# A helical minibinder against an MmcQ-like protein

The target was an MmcQ-like protein from Micrococcaceae. Its site was mostly helical, running from a hydrophobic pocket past an acidic patch to a mix of nonpolar and charged side chains near the C terminus.

Target sequence: MDAQQVLQFCLSFPGAYADHPFGEDTTVFKVAAGDSGGAGATGKMFAMLLFCDTRINLKCDPSVGPGLRAEHSAITPGYHMSKKHWITVDFAALDDEFARELVEDSYDLVVNGLPRRIQEKLKWKGLSARES

Starting minibinder, 75 residues: QPVTRWEVARLRRQIIDLGRLLRSLPAGRRVVRIFKRMPNAEIARNIERFRRLREALRRAALRELRRRRARGGGR

Backbone model:
């Protein structure tokens, strides 16, 4: 995948939107906390794509992140992120399906940290969007 | 290709999430109970069977969503 394809894929998830808190050099993908509890607050980040780069920061289960890094030279500790919870993925050096699965898993991990009502709303919406 | 610990953890989470969406049904509650406690080795050994189960649970969740919309729509 190229950077435009990864950007479109990240935006395809329910409640996903792009933000640029660090200027145009970096795109942050967040899932909306658009309920009354999220008023005036930013959404939860699930990915960060560096400008003109083949690398994306993704959330990862700390019990399996070390194994992913050991098995894939394209996967490194999170760049300027918590190295326990985040990985940096060179998506140009990975199989496209595997890279998409890593992004999806990051989104799911972040959603599972949201209030149950909100995560269920997003998961139902995701199921209906995949209907075919 | 070998089944990784990451693939097992992801599949377990996906199945549990779908079971929770289906918690109004006995099968949904049973799936959650079973997969919370299932050993990683058993999931890895049965990976393709449980990938098919995940797809069946997705279809069941879509049927439940349609049923709720029809009932809530009551028009």
């Amino acid at each position: 995948m190229d950077a435009q394809q990864v950007l479109q894929f990240c935006l395809s998830f329910p409640g996903a939107y792009a933000d640029h808190p660090f200027g145009e050099d970096t795109t942050v993908f967040k899932v909306a906390a658009g309920d009354s509890g999220g008023a005036g607050a930013t959404g939860k980040m699930f990915a960060m794509l560096l400008f003109c780069d083949t690398r994306i920061n993704l959330k990862c289960d700390p019990s399996v992140g070390p194994g992913l890094r050991a098995e894939h030279s394209a996967i490194t500790p999170g760049y300027h992120m918590s190295k326990k919870h985040w990985i940096t993925v060179d998506f140009a050096a990975l199989d496209d399906e595997f890279a998409r699965e890593l992004v999806e898993d990051s989104y799911d991990l972040v959603v599972n940290g949201l209030p149950r009502r909100i995560q269920e709303k997003l998961k139902w919406k995701g199921l209906s969007a995949r209907e075919s | 290709q070998p089944v990784t610990r990451w693939e097992v953890a992801r599949l377990r989470r996906q199945i549990i999430d779908l079971g929770r969406l289906l918690r109004s049904l006995p099968a949904g509650r049973r799936v959650v109970r079973i997969f919370k406690r299932m050993p990683n080795a058993e999931i890895a050994r049965n990976i393709e069977r449980f990938r098919r189960l995940r797809e069946a649970l997705r279809r069941a969740a879509l049927r439940e969503l349609r049923r709720r919309r029809a009932r809530g729509g009551g028009r």

Binder helix 1 crossed the site from the pocket, around target V64 and F98, to target W124, while helix 3 lay along target W124, L127 and E131. All structures and binding effects here were computed, and none was tested experimentally. Each design was made from the template, the best design up to that point, and compared with it. Substitutions always refer to the binder.

## Helix 3 and the acidic patch

The variant with R58->E, L65->F and R68->A behaved in prediction as a severely compromised binder. In the template's helix 3, R58 lay against target L127, close to the like charge of target R130, while L65 rested on target W124 and R68 grazed it. Glutamate might have relieved the repulsion, but the design could not be placed reliably, and no single substitution could be blamed.

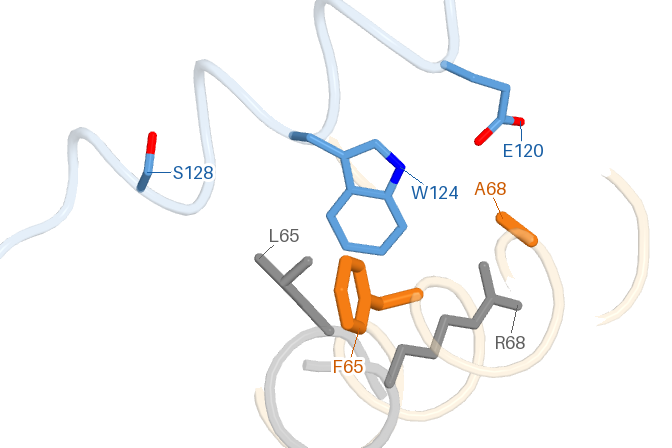
Binder L65->F and R68->A near target E120, W124 and S128, with old side chains gray, new ones orange and target residues blue. Each close-up shows one of several predicted models, with close polar atoms joined by dashes; the discussion ignores those that don't recur across predictions.

Introducing R10->K raised predicted binding. On helix 1, the arginine had formed salt bridges with target E101 and E104. Lysine kept the E104 bridge and the packing against target E101 and D105, so the contacts did not explain the gain. This design became the template.

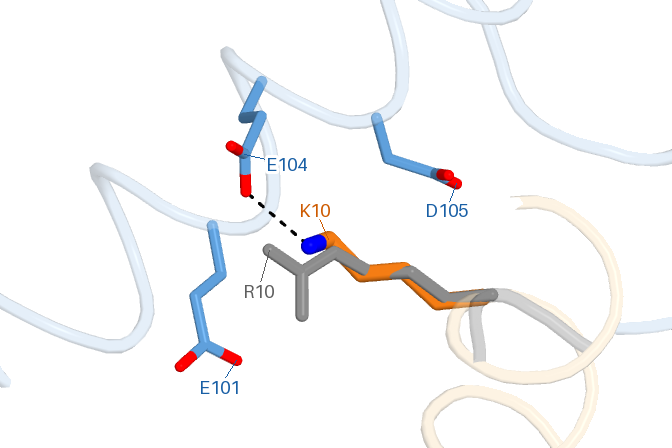
Binder R10->K beside target E101, E104 and D105.

Consider K10->Y, L21->H and R58->M. Relative to the template, modelled affinity was sharply lowered, and no dependable binding mode emerged. The design gave up the charge paired with target E104, put a polar ring where leucine had met target E120, K123 and W124, and altered a neighbor of target L127. Any of these could have mattered.

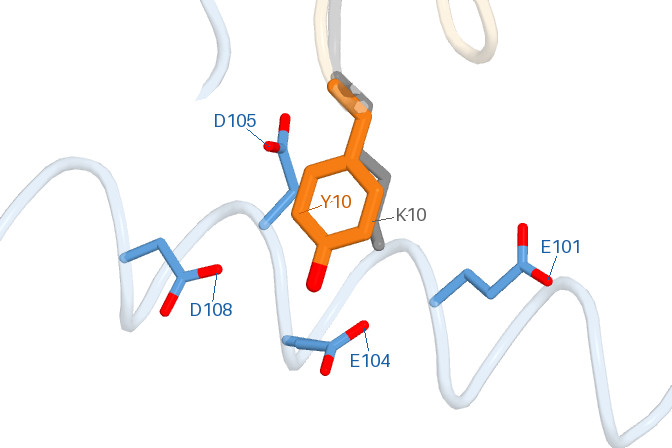
Binder K10->Y, overlaid on the template's pose, with target E101, E104, D105 and D108.

With R58->A, A61->M and R66->I in place, predicted engagement of the target was far worse. The original helix 3 residues had contacted target L127, W124 and E131, respectively. Crowding at W124 or loss of the E131 salt bridge was plausible, but the new complex was too uncertain to tell.

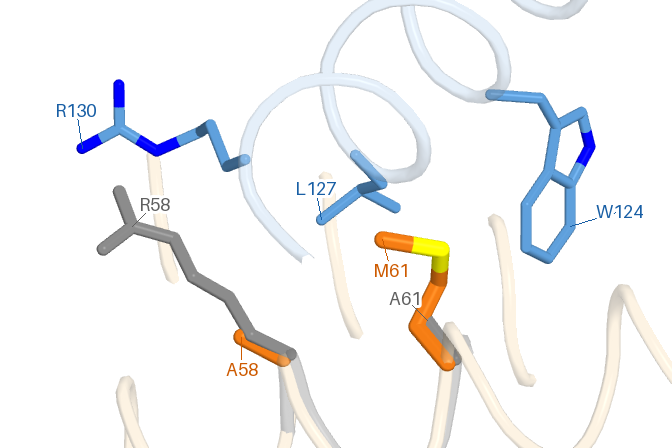
Binder R58->A and A61->M, overlaid on the template's pose, with target W124, L127 and R130.

## The hydrophobic pocket and its rim

Variant A9->V was modelled as a much poorer binder. The alanine, on helix 1, had only brushed target V64, and with valine the binder found no convincing position. That light contact gave little explanation for so large a loss on this template.

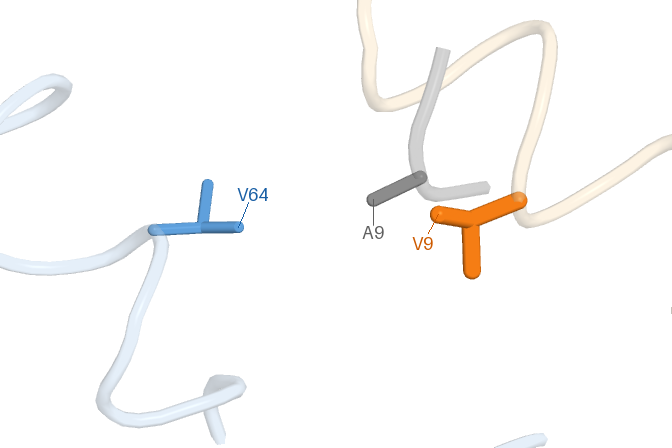
Binder A9->V beside target V64.

Introducing R5->L and W6->F greatly lowered predicted binding and left the placement unresolved. Binder R5 had skimmed target S63 and V64. Binder W6 had filled the pocket formed by target V64, L68, F98, E101, L102 and D105, donating a hydrogen bond to D105. Phenylalanine cannot make that bond, but the pair did not reveal which substitution was costly.

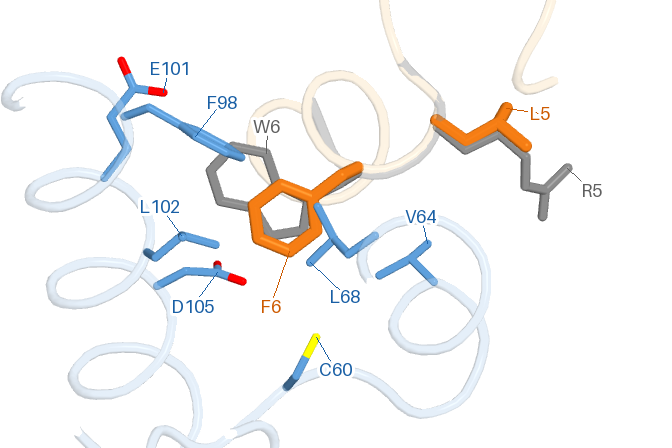
Binder W6->F and R5->L, overlaid on the template's pose, with target C60, V64, L68, F98, E101, L102 and D105.

Take R5->L alone. Computed affinity again fell far below the template's. Leucine touched target S63 and V64 as lightly as arginine had, and the differences lay further along the helix. Binder R13 gained contact with target N112, but binder D17 lost its hydrogen bond to that residue and binder K10 came away from target D105. This suggested a subtle, unfavorable reseating of helix 1.

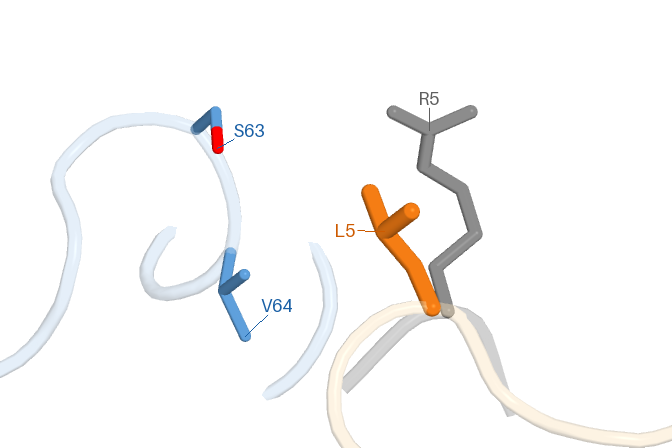
Binder R5->L beside target S63 and V64.

With R13->Y and R66->Q in place, the target was engaged far less well in prediction, with no trustworthy geometry. Binder R13 had bridged target D61 and D105 while leaning on L109, and binder R66 had paired with target E131. Removing positive charges from opposite these acids was a likely cause, though their separate costs were unknown.

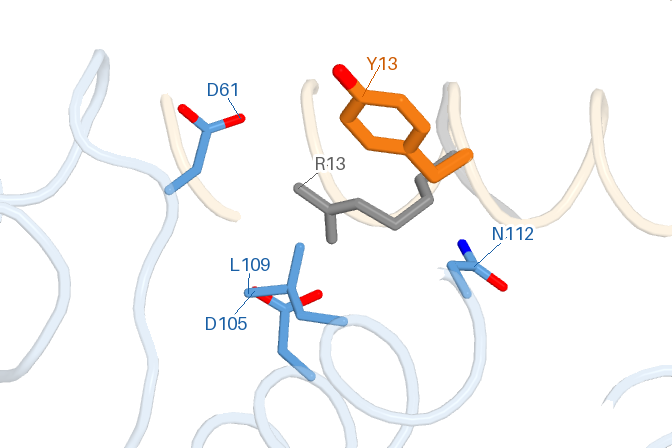
Binder R13->Y, overlaid on the template's pose, with target D61, D105, L109 and N112.

The variant combining W6->F, K10->R and R20->N behaved as an improved binder in the model. Phenylalanine met the same pocket residues as tryptophan without the hydrogen bond to target D105, suggesting that aromatic packing sufficed. The restored arginine retained the bridge to target E104, and asparagine lightly touched target R116 and E120, where binder R20 had held no steady contact. The credit could not be divided, and all three passed into the new template.

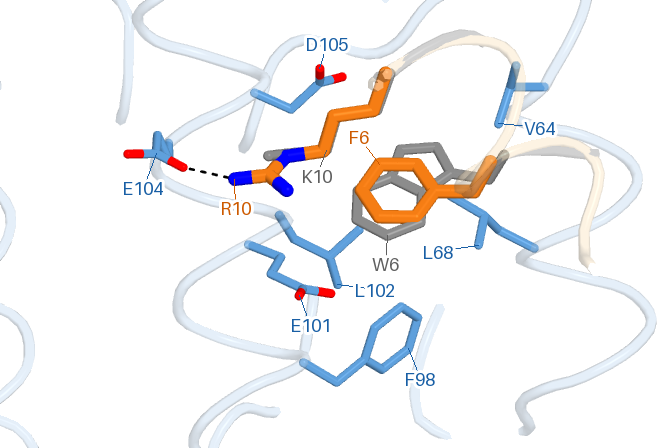
Binder W6->F and K10->R with target V64, L68, F98, E101, L102, E104 and D105.

## The target's C-terminal surface

Introducing R23->N and A61->I lowered expected binding steeply. Binder R23, in a loop, had formed a salt bridge with target E120 despite the nearby positive charge of target R116, and binder A61 had sat against target W124. The new arrangement was uncertain, but asparagine removed the charge, and branched isoleucine may have been too bulky for the alanine's place.

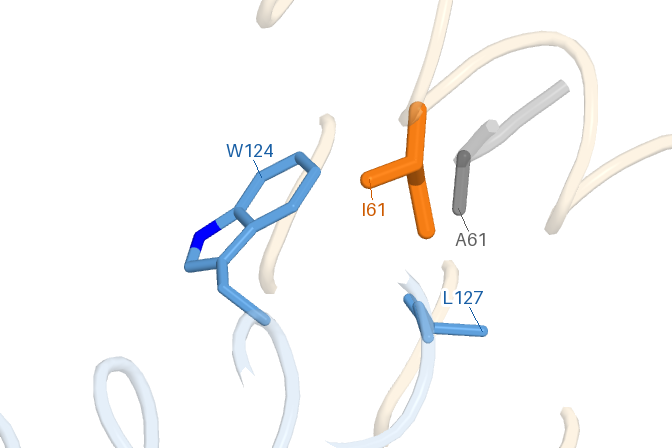
Binder A61->I beside target W124 and L127.

Consider L62->M with R69->H. Predicted affinity was much reduced, and the binder had no well-defined seat. Binder L62 had nestled against target L127 and E131, and binder R69 had formed a salt bridge with the latter. A shorter, mostly neutral histidine would probably replace that bridge poorly, although methionine could also have contributed.

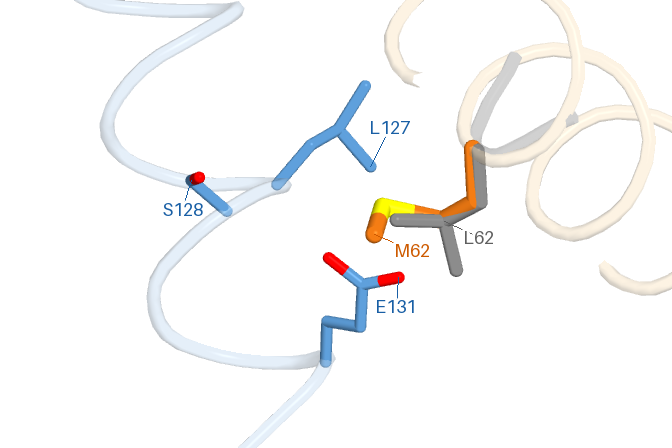
Binder L62->M, overlaid on the template's pose, with target L127, S128 and E131.

## Helix 1 and the binder's tail

With F6->W and D17->S in place, modelled engagement was far worse and the pose unreliable. Binder F6 had occupied the pocket, while binder D17 had made a hydrogen bond to target N112 and a salt bridge to target K123. Since earlier templates accommodated tryptophan, loss of the aspartate was the likelier cause, but it was not tested alone.

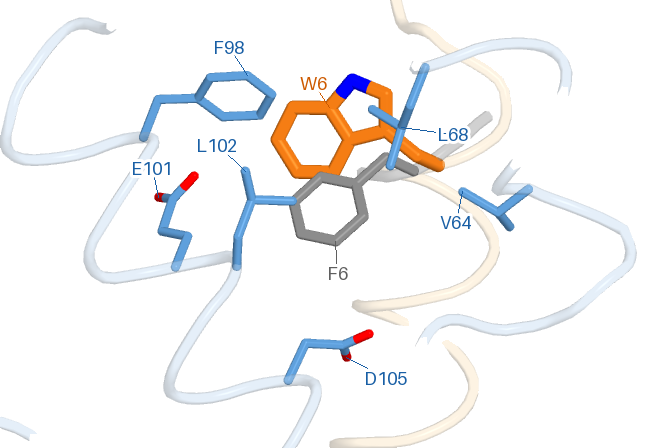
Binder F6->W, overlaid on the template's pose, with target V64, L68, F98, E101, L102 and D105.

The variant pairing R5->L with A9->V was predicted to be a better binder. Leucine preserved the packing against target V64 that arginine made in this template, and valine turned alanine's glancing contact into packing against target D61 and V64, plausibly covering the pocket's rim more fully. Each substitution had been very costly alone on an earlier template, so the benefit apparently depended on their pairing, on the binder now carrying F6, R10 and N20, or on both. The pair was carried forward.

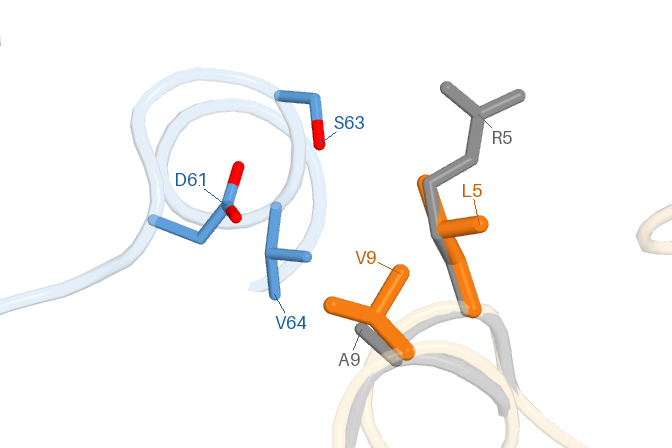
Binder R5->L and A9->V beside target D61, S63 and V64.

Introducing G74->R left predicted binding essentially intact. Neither residue made a lasting contact with the target from the binder's tail, and the template kept its glycine.

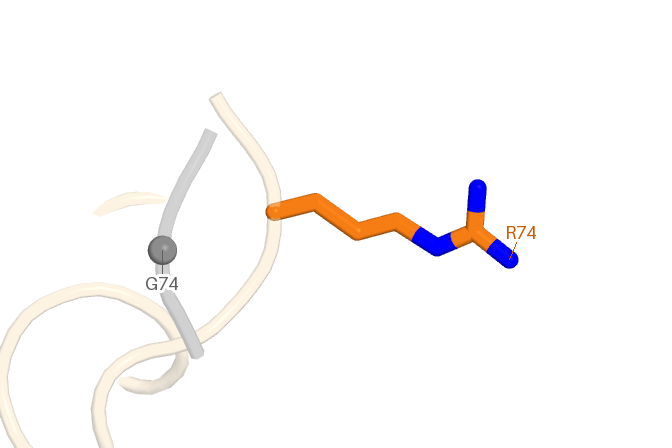
Binder G74->R, with the old binder overlaid on the new pose and no target residue near enough to draw.

## The acidic patch and the interface edges

Consider R10->Y. Relative to the template, computed affinity dropped heavily, with no credible complex. In this template the arginine formed salt bridges with target E104, D105 and D108. Lysine had also served here, so the likely problem was a bulky, neutral ring facing a patch suited to a flexible cation.

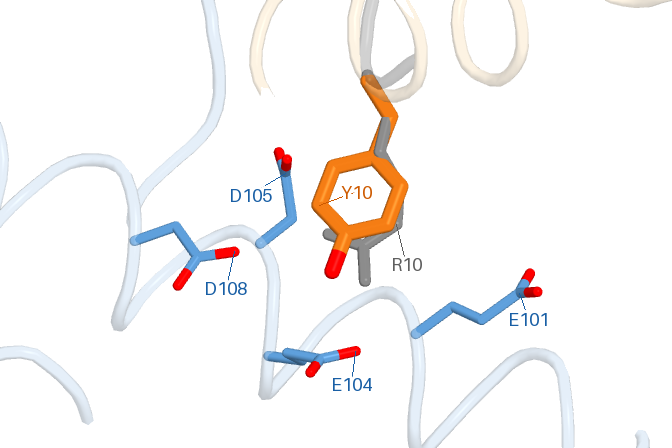
Binder R10->Y, overlaid on the template's pose, with target E101, E104, D105 and D108.

With both R10->Y and A61->I in place, predicted engagement was again far poorer, and the new contacts could not be read. The design removed the same salt bridges and added bulk opposite target W124. Tyrosine alone had been enough for a large loss, so this said little about isoleucine.

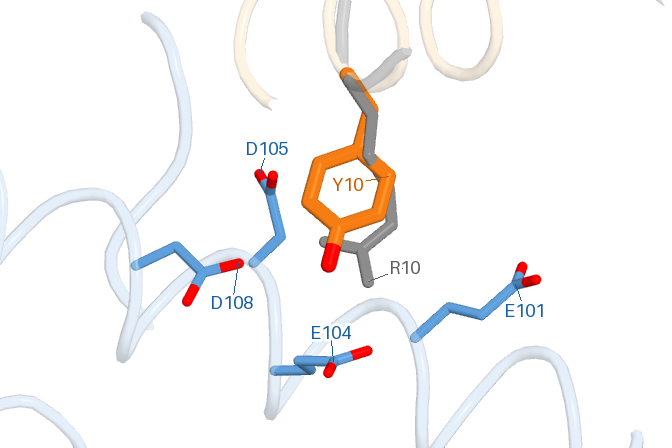
Binder R10->Y from the double substitution, overlaid on the template's pose, with target E101, E104, D105 and D108.

Variant L62->Q behaved in prediction as roughly equivalent to the template. Glutamine lay against target L127 and E131 as leucine had, suggesting that this helix 3 position did not need a strictly hydrophobic side chain. The template retained leucine.

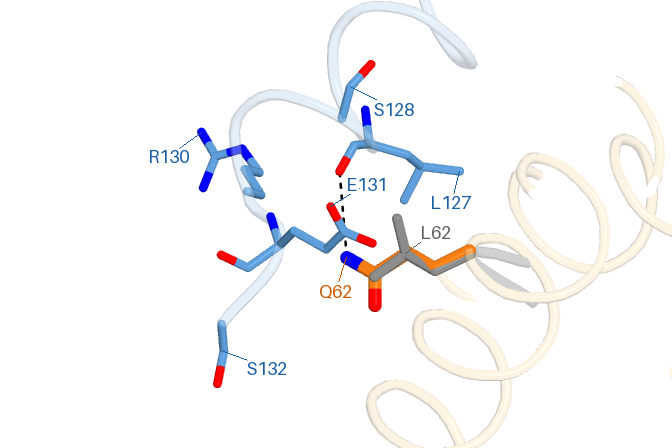
Binder L62->Q with target L127, S128, R130, E131 and S132.

Introducing N20->D strongly lowered modelled binding and left the binder's position in doubt. Asparagine had lain just within reach of target R116 and E120. Aspartate is nearly the same size, so repulsion from E120 may have outweighed any attraction to R116, though such faint contacts were thin evidence.

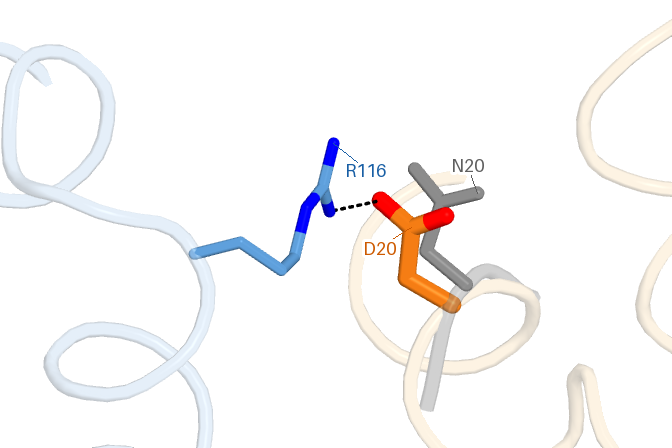
Binder N20->D beside target R116.

Take R10->M together with L62->I. Expected affinity was far lower than the template's, and no clear binding mode remained. Methionine could not reproduce the salt bridges to target E104, D105 and D108, while isoleucine changed the shape presented to target L127 and E131. The tyrosine and glutamine results pointed toward the lost charge, without clearing isoleucine.

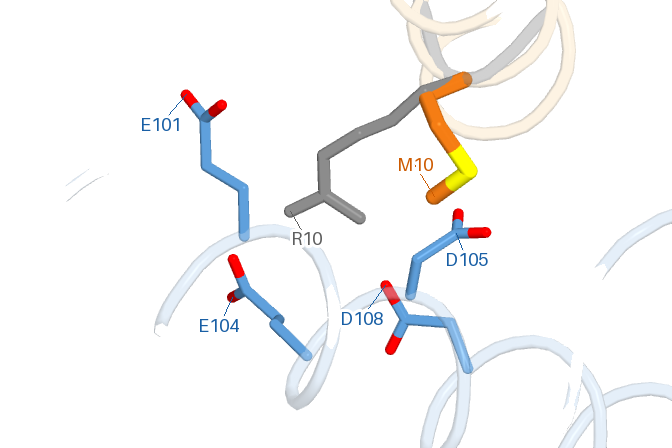
Binder R10->M, overlaid on the template's pose, with target E101, E104, D105 and D108.

## The interface as a whole

The best design differed from the start by R5->L, W6->F, A9->V and R20->N. It was predicted to bind far better, through a confidently modelled interface.

Final sequence: QPVTLFEVVRLRRQIIDLGNLLRSLPAGRRVVRIFKRMPNAEIARNIERFRRLREALRRAALRELRRRRARGGGR

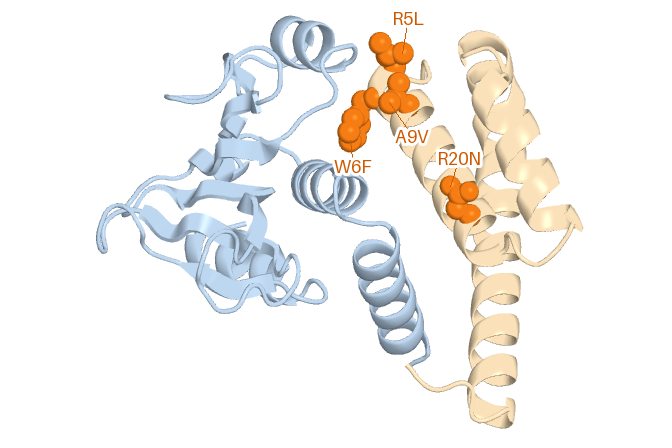
The final complex, with the target pale blue, the binder pale orange and side chains that differ from the start as orange spheres.

On binder helix 1, the predictions favored an aromatic residue at position 6 for the target's pocket, with leucine at 5 and valine at 9 covering target V64. Those two helped as a pair alongside F6, R10 and N20, and should not be assumed to help separately. The target's acidic residues were best met by cations at binder positions 10 and 13, and target N112 and K123 by aspartate at 17. Neutral asparagine was preferred to aspartate at 20.

Around target W124, the favored binder kept L21, a small A61, E64 and L65, with its R23 and R66 pairing with target E120 and E131. These positions were changed only in combination or not at all, so their individual needs were less certain. Binder position 62 accepted glutamine, and position 74 arginine. The predictions argued against removing the salt-bridging charges, adding an acid at 20 and, more tentatively, enlarging the side chains that faced target W124.